Shaping a minibinder against a bacterial NIPSNAP domain-containing protein

Our starting design was a 79-residue minibinder that laid its fourth strand alongside a strand of its target, a bacterial NIPSNAP domain-containing protein, and tucked its tail against the target's helices. Every structure and binding outcome here was computed, and none was measured.

The target: MILEHRTYTFKPGTVDKWMKKYEADGLPVQKRHLNKFVGLYVSELGTLHTTVLMWAYDSLADREARRSAMYADPDWKKFISEVWALDAIQKQEVMIMNPASYSPPL

The starting binder: MEVKVTPRGRVVEVRFTQDGKILIFYFYENDEGNLSLIAANTENVKLTQEEILEFAKLAVKELRKHGFDQPIKIQLDFH

Backbone model:
Amino acid sequence: MILEHRTYTFKPGTVDKWMKKYEADGLPVQKRHLNKFVGLYVSELGTLHTTVLMWAYDSLADREARRSAMYADPDWKKFISEVWALDAIQKQEVMIMNPASYSPPL
Amino acid sequence: MEVKVTPRGRVVEVRFTQDGKILIFYFYENDEGNLSLIAANTENVKLTQEEILEFAKLAVKELRKHGFDQPIKIQLDFH
Repeated sequence: MILEHRTYTFKPGTVDKWMKKYEADGLPVQKRHLNKFVGLYVSELGTLHTTVLMWAYDSLADREARRSAMYADPDWKKFISEVWALDAIQKQEVMIMNPASYSPPL
Repeated sequence: MEVKVTPRGRVVEVRFTQDGKILIFYFYENDEGNLSLIAANTENVKLTQEEILEFAKLAVKELRKHGFDQPIKIQLDFH
């Protein structure tokens, strides 16, 4: 299993509207196509205006196949257009990570 | 606009910077030797999906200049 770790840094005042949009229109499409939803976490202290979104996959090949199917979904295309129009994200950072051998199973 | 290509094993990073705007593409070499665009990092960038795709095409041109002549797949969304 591999972990996709996405950090979003938001413009002030935009986190809540992005989170609502993702929950309503993004997450259901991703659950249909992607592998394992790990979670979405919002910063409470430290680096503010930040979320971490994580999905797990069997491999990079699994991730590529699943994301390709998702990109073809009309509901995904609609979500991308609408979430982009929010103009909420200031910075996006993606890491593809391997679990350490002692990590809980993904 | 500045462009930097940095190989890191099976991943090649292509970094665009301009006026505090940062766009980074990560290309992964699979077991067949082909490259796929697997991730992009952005800072202070507001680009449409089509504009990002145009930068991805520029990144492929830069990769060709650095000797990457294999097939390269450039399908990516932000989310």

Along that strand and just beyond it, binder residues Ala39 to Asn44 met target residues Gln90 to Val94, largely through backbone hydrogen bonds. In the tail, binder Phe78 rested on target Trp84 and Gln92, while binder His79 sat in a pocket lined by target Tyr8, Trp18, Trp76, Phe79, Ile80 and Val83. Each round swapped residues in the best binder so far, the current lead, and was judged against it.

1. Swapping glutamine 75 to glutamate and histidine 79 to leucine was predicted to be neutral for binding. Binder Glu75 stayed on target Tyr71 and added packing and a hydrogen bond with target Ser68. The leucine kept most of the pocket contacts but lost target Trp18. Gain and loss may have cancelled, and the starting design remained the current lead.

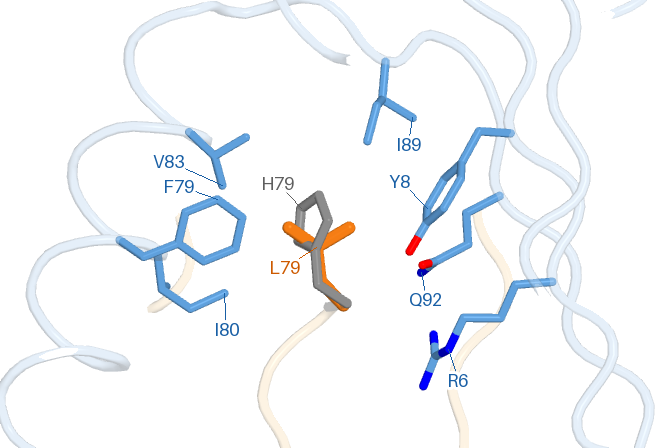
Histidine 79 to leucine, with the old side chain gray, the new one orange, and target residues, including Tyr8, Ile80 and Val83, blue. Dashes in these pictures mark polar contacts in a single prediction; a bond that most other predictions lack is treated as absent in the text.

2. Threonine 48 to leucine, with lysine 73 to asparagine, seemed to leave predicted affinity where it was. In a binder loop, Leu48 settled against target Trp84, which the threonine had only grazed. Binder Asn73 traded a salt bridge with target Glu64 for a hydrogen bond and lost the bond to target Ser68. Neither swap was kept.

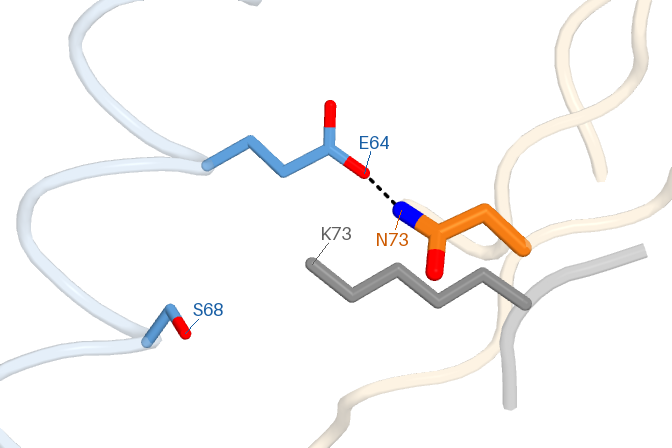
Lysine 73 to asparagine, beside target Glu64 and Ser68.

3. With glutamine 75 to valine and histidine 79 to tryptophan, the prediction was that the target would be held about equally tightly. The valine touched target Ser68 instead of Tyr71, and the tryptophan reached target Ile89 but gave up Phe79 and the hydrogen bond to Trp18. Binder Asp77 exchanged contacts with target Trp76 and Ile80 for salt bridges to target Arg6 and Arg63. For all that rearranging, the current lead stayed.

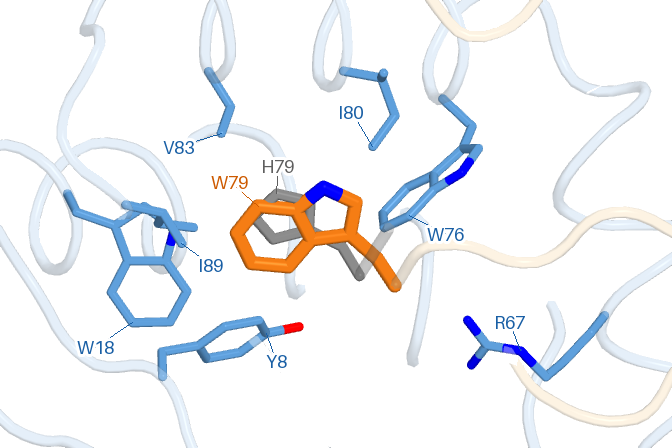
Histidine 79 to tryptophan, among target Tyr8, Trp18, Trp76 and Ile89.

4. Histidine 79 to methionine, alone, was expected to leave binding as it was. The flexible side chain reached target Tyr22 but lost Val83 and the Trp18 hydrogen bond. Elsewhere, binder Phe78 gained a backbone hydrogen bond to target Tyr8, and binder Lys46 lost its salt bridge with target Asp87. The histidine stayed.

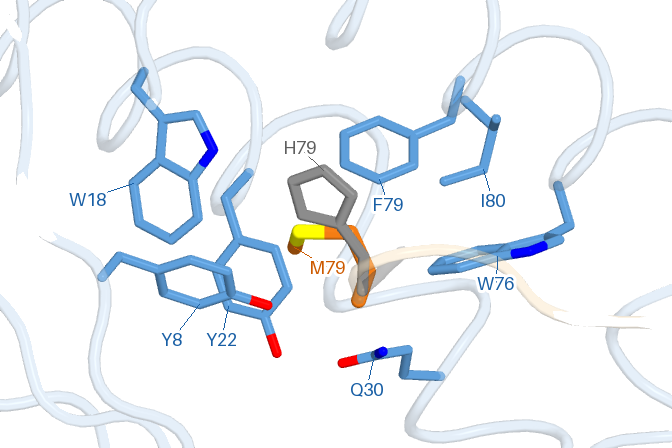
Histidine 79 to methionine, with target Tyr8, Trp18, Tyr22 and Trp76.

5. Arginine 10 to lysine, paired with histidine 79 to leucine, was computed to be neutral. Neither side chain at binder position 10 made lasting contact with the target. This time the leucine kept all the histidine's packing, though not its hydrogen bond to target Trp18, suggesting that this bond was dispensable. Neither swap went forward.

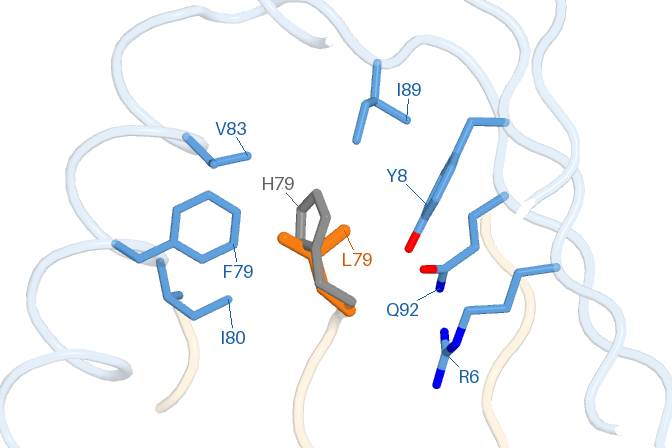
Histidine 79 to leucine, with target Tyr8, Phe79, Ile80 and Val83.

6. Threonine 42 to tryptophan, with leucine 47 to glutamate, appeared to leave predicted affinity higher. On the binder's fourth strand, Thr42 had offered only backbone pairing with target Gln92. Trp42 kept that and spread its rings over target Trp84 and Ile89 through Gln92, plausibly burying surface that threonine could not cover. Binder Glu47 made a backbone hydrogen bond to target Trp84, which the leucine had merely brushed, and salt bridges shifted elsewhere. This round could not divide the credit, and both swaps entered the current lead.

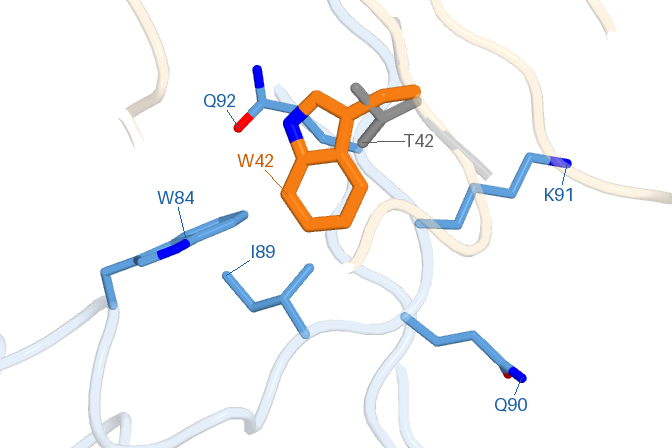
Threonine 42 to tryptophan, with target Trp84, Ile89, Gln90, Lys91 and Gln92.

7. Were alanine 39 to phenylalanine and alanine 40 to isoleucine adopted, the model said, the target would be held more tightly. On the same binder strand, Phe39 extended the alanine's contact with target Val94 to Ile96, a natural match of aromatic ring and nonpolar surface. Binder Ile40 simply kept the backbone hydrogen bond to target Gln92, though its branched side chain may have steadied the strand. Either could have contributed, and both were carried forward.

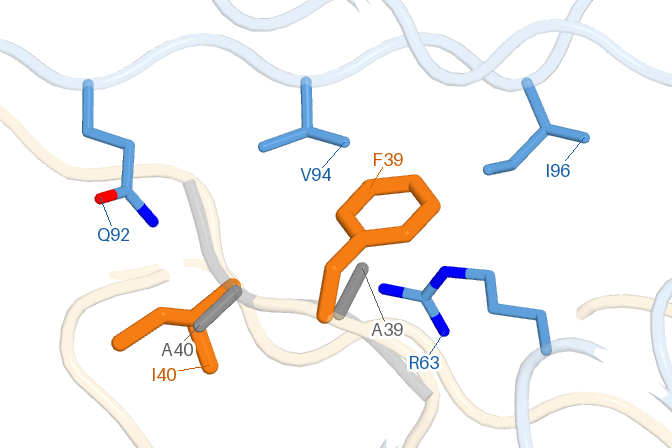
Alanine 39 to phenylalanine and alanine 40 to isoleucine, with target Arg63, Gln92, Val94 and Ile96.

8. Phenylalanine 39 to tyrosine, with asparagine 44 to aspartate, was expected to weaken binding. Yet the tyrosine still lay on target Val94 and Ile96, and the aspartate kept the hydrogen bonds to target Gln90, so these contacts did not explain the result. Perhaps the new hydroxyl or charge was costly to shield from water. Both swaps were dropped.

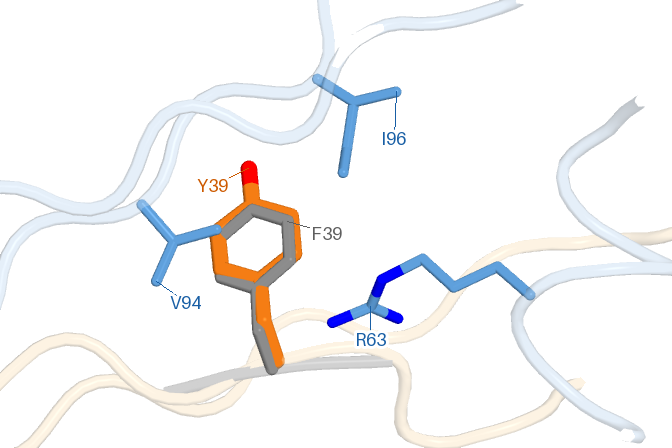
Phenylalanine 39 to tyrosine, near target Arg63, Val94 and Ile96.

9. Serine 36 to tyrosine was neutral for modelled binding. On the binder's fourth strand, the serine had hydrogen-bonded to target Glu64, whereas the tyrosine leaned against that residue. One kind of contact apparently stood in for the other, and the current lead was unchanged.

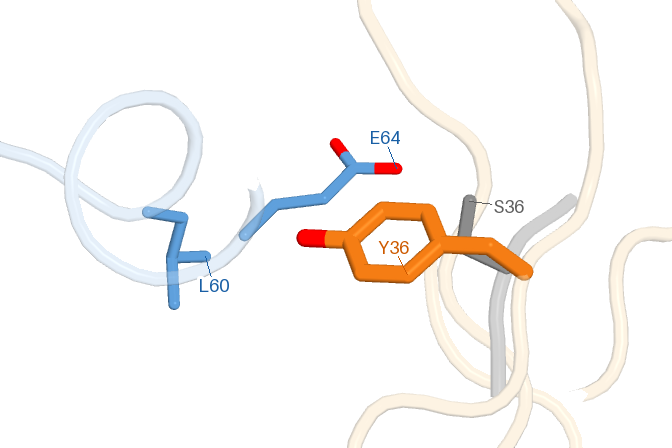
Serine 36 to tyrosine, beside target Leu60 and Glu64.

10. Glutamate 43 to histidine, with glutamine 75 to arginine, seemed to leave predicted affinity far lower. Binder His43 kept target Lys91 and added Gln90, but removed a negative charge beside that lysine. Binder Arg75 retained a hydrogen bond to target Ser68 while losing the glutamine's packing on target Ser68 and Tyr71, and binder Ser36 lost its bond to target Glu64. Poorer charge matching or lost packing could have been responsible, and neither swap was kept.

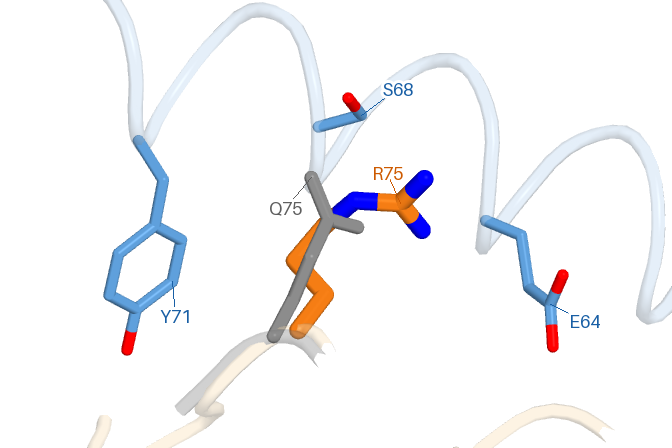
Glutamine 75 to arginine, with target Glu64, Ser68 and Tyr71.

11. With phenylalanine 78 to leucine, the target was predicted to be held more tightly. The leucine covered the same target residues, Ile80 and Trp84, although a backbone hydrogen bond to target Arg6 disappeared. Binder Asp77 left target Tyr71 and gained a backbone hydrogen bond to target Gln92, while binder Lys73 regained its bond to target Ser68. The smaller side chain may have let the tail settle more comfortably, and this became the current lead.

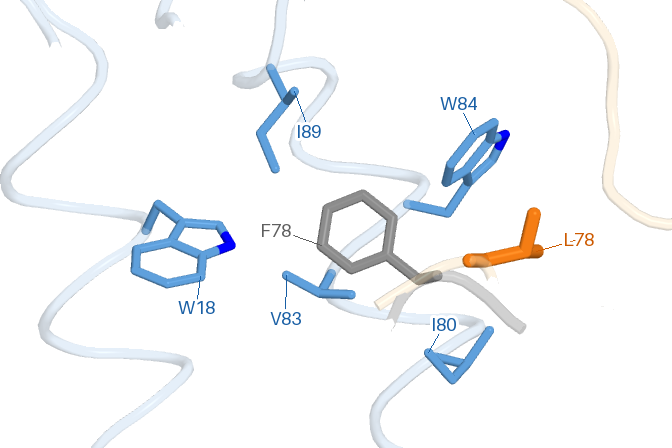
Phenylalanine 78 to leucine, among target Trp18, Ile80, Val83, Trp84 and Ile89.

12. Asparagine 41 to serine, with glutamate 47 to phenylalanine, was expected to weaken binding greatly. Binder Ser41 still bonded to the backbone of target Val94 but lost the asparagine's packing on target Glu93. Binder Phe47 kept the backbone bond to target Trp84 and found no new partner for its ring. A looser strand or an exposed greasy group might account for the drop, and both swaps were set aside.

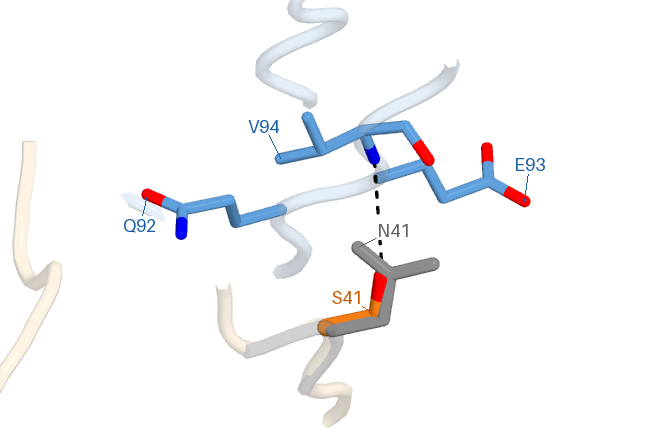
Asparagine 41 to serine, alongside target Gln92, Glu93 and Val94.

13. Serine 36 to tyrosine, now with glutamine 49 to phenylalanine, was predicted to be neutral. The tyrosine again replaced a hydrogen bond to target Glu64 with packing. In the binder's first helix, Phe49 rested on target Ile80 as the glutamine had, reaching nothing new. The current lead stood.

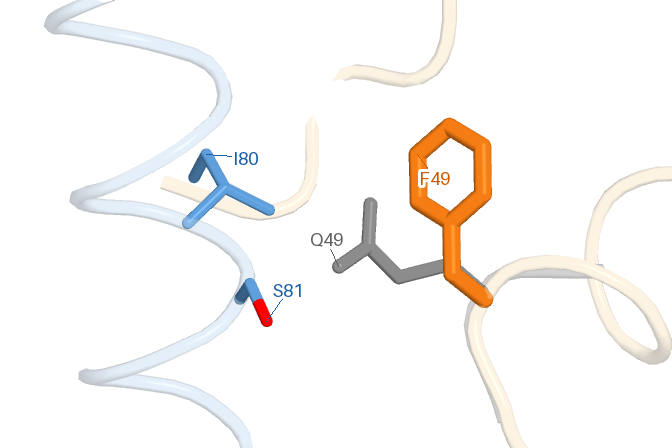
Glutamine 49 to phenylalanine, near target Ile80 and Ser81.

14. Tyrosine 28 to tryptophan appeared to leave computed affinity about where it was. From the binder's third strand, the larger ring touched target Ala61 as well as Leu60, but binder Gln49 came away from target Ile80. That may have been an even trade, and the tyrosine stayed.

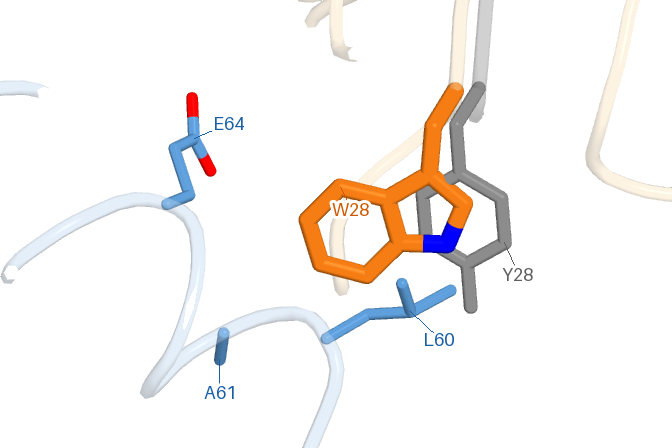
Tyrosine 28 to tryptophan, with target Leu60, Ala61 and Glu64.

15. Had tryptophan 42 to asparagine been adopted, the target would, by prediction, have been held far more weakly. Backbone pairing with target Gln92 survived, but the packing across target Trp84 and Ile89 through Gln92 vanished. The tail loosened too, with binder His79 losing target Tyr8 and its hydrogen bond to target Trp18. Because this swap came alone, it tied the loss to removing the tryptophan, which stayed in the current lead.

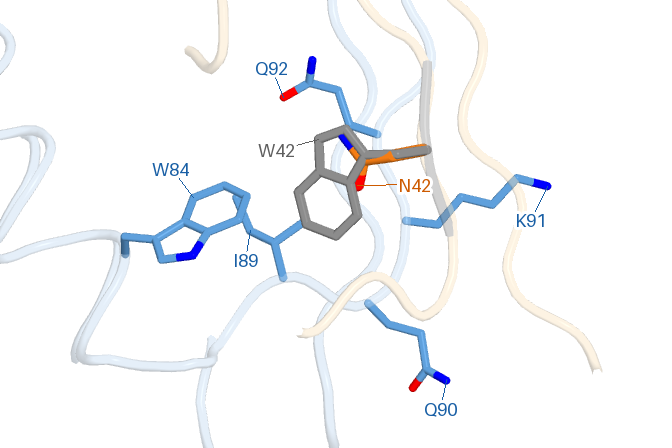
Tryptophan 42 to asparagine, with target Trp84, Ile89, Gln90, Lys91 and Gln92.

16. Histidine 79 to leucine, by itself, was expected to leave binding much as it was. The leucine kept target Tyr8, Ile80 and Val83 and the backbone bond to target Arg67, but lost target Trp18, Trp76 and Ile89. Binder Leu78 gained a backbone bond to target Gln92 as binder Asp77 lost one. Partial filling of the pocket apparently sufficed, but the swap was not kept.

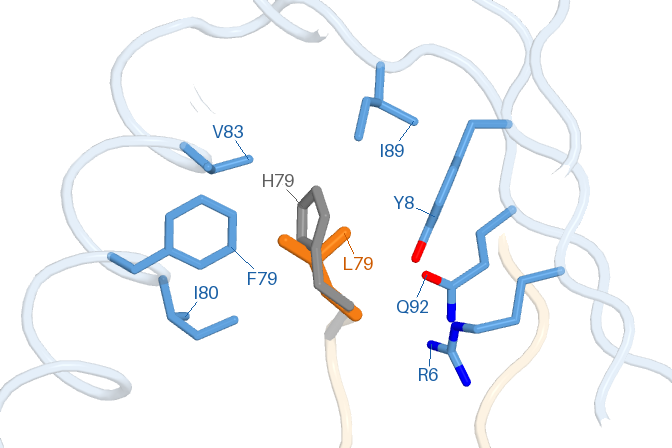
Histidine 79 to leucine, among target Tyr8, Ile80, Val83 and Ile89.

The best design overall was therefore the one from round 11, carrying Phe39, Ile40, Trp42, Glu47 and Leu78. Its predicted binding was far better than the starting design's, and its interface was modelled with confidence.

The final binder: MEVKVTPRGRVVEVRFTQDGKILIFYFYENDEGNLSLIFINWENVKETQEEILEFAKLAVKELRKHGFDQPIKIQLDLH

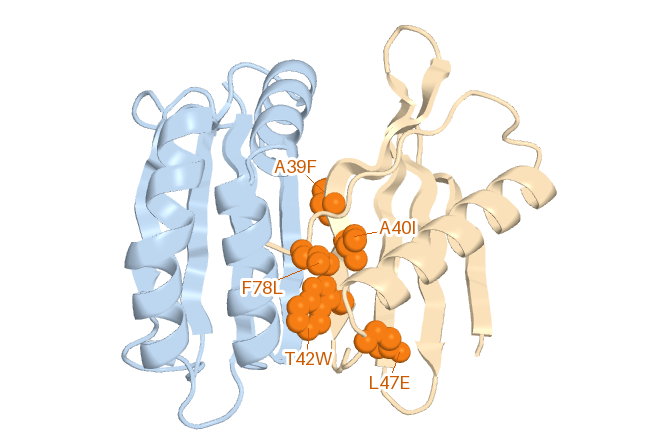
The whole final complex, with the target pale blue, the binder pale orange, and side chains that differ from the start as orange spheres.

So what did this target want? The predictions favored a binder strand paired with target Gln90 to Val94 and furnished with large nonpolar side chains. The clearest case was tryptophan at binder position 42, covering the patch around target Trp84 and Ile89. Binder Phe39, over target Val94 and Ile96, was favored together with binder Ile40, while binder Glu47 was never tested alone.

In the binder's tail, the predictions preferred leucine to phenylalanine at position 78. Position 79 tolerated histidine, leucine, methionine and, in a paired swap, tryptophan. Binder Asp77 ended in salt bridges with target Arg6, Arg63 and Arg67, suggesting that an acid suited it, though no alternative was tried. Larger rings at binder positions 28, 36 and 49 brought no predicted gain.

The plainest thing to avoid was shrinking binder Trp42 to a small polar residue like asparagine. The predictions also disfavored the binder pairs Tyr39 with Asp44 and, more strongly, His43 with Arg75 and Ser41 with Phe47. Since those pairs were never separated, the cautious reading was to keep the binder's Phe39 and its polar residues Asn41, Glu43, Asn44, Glu47 and Gln75.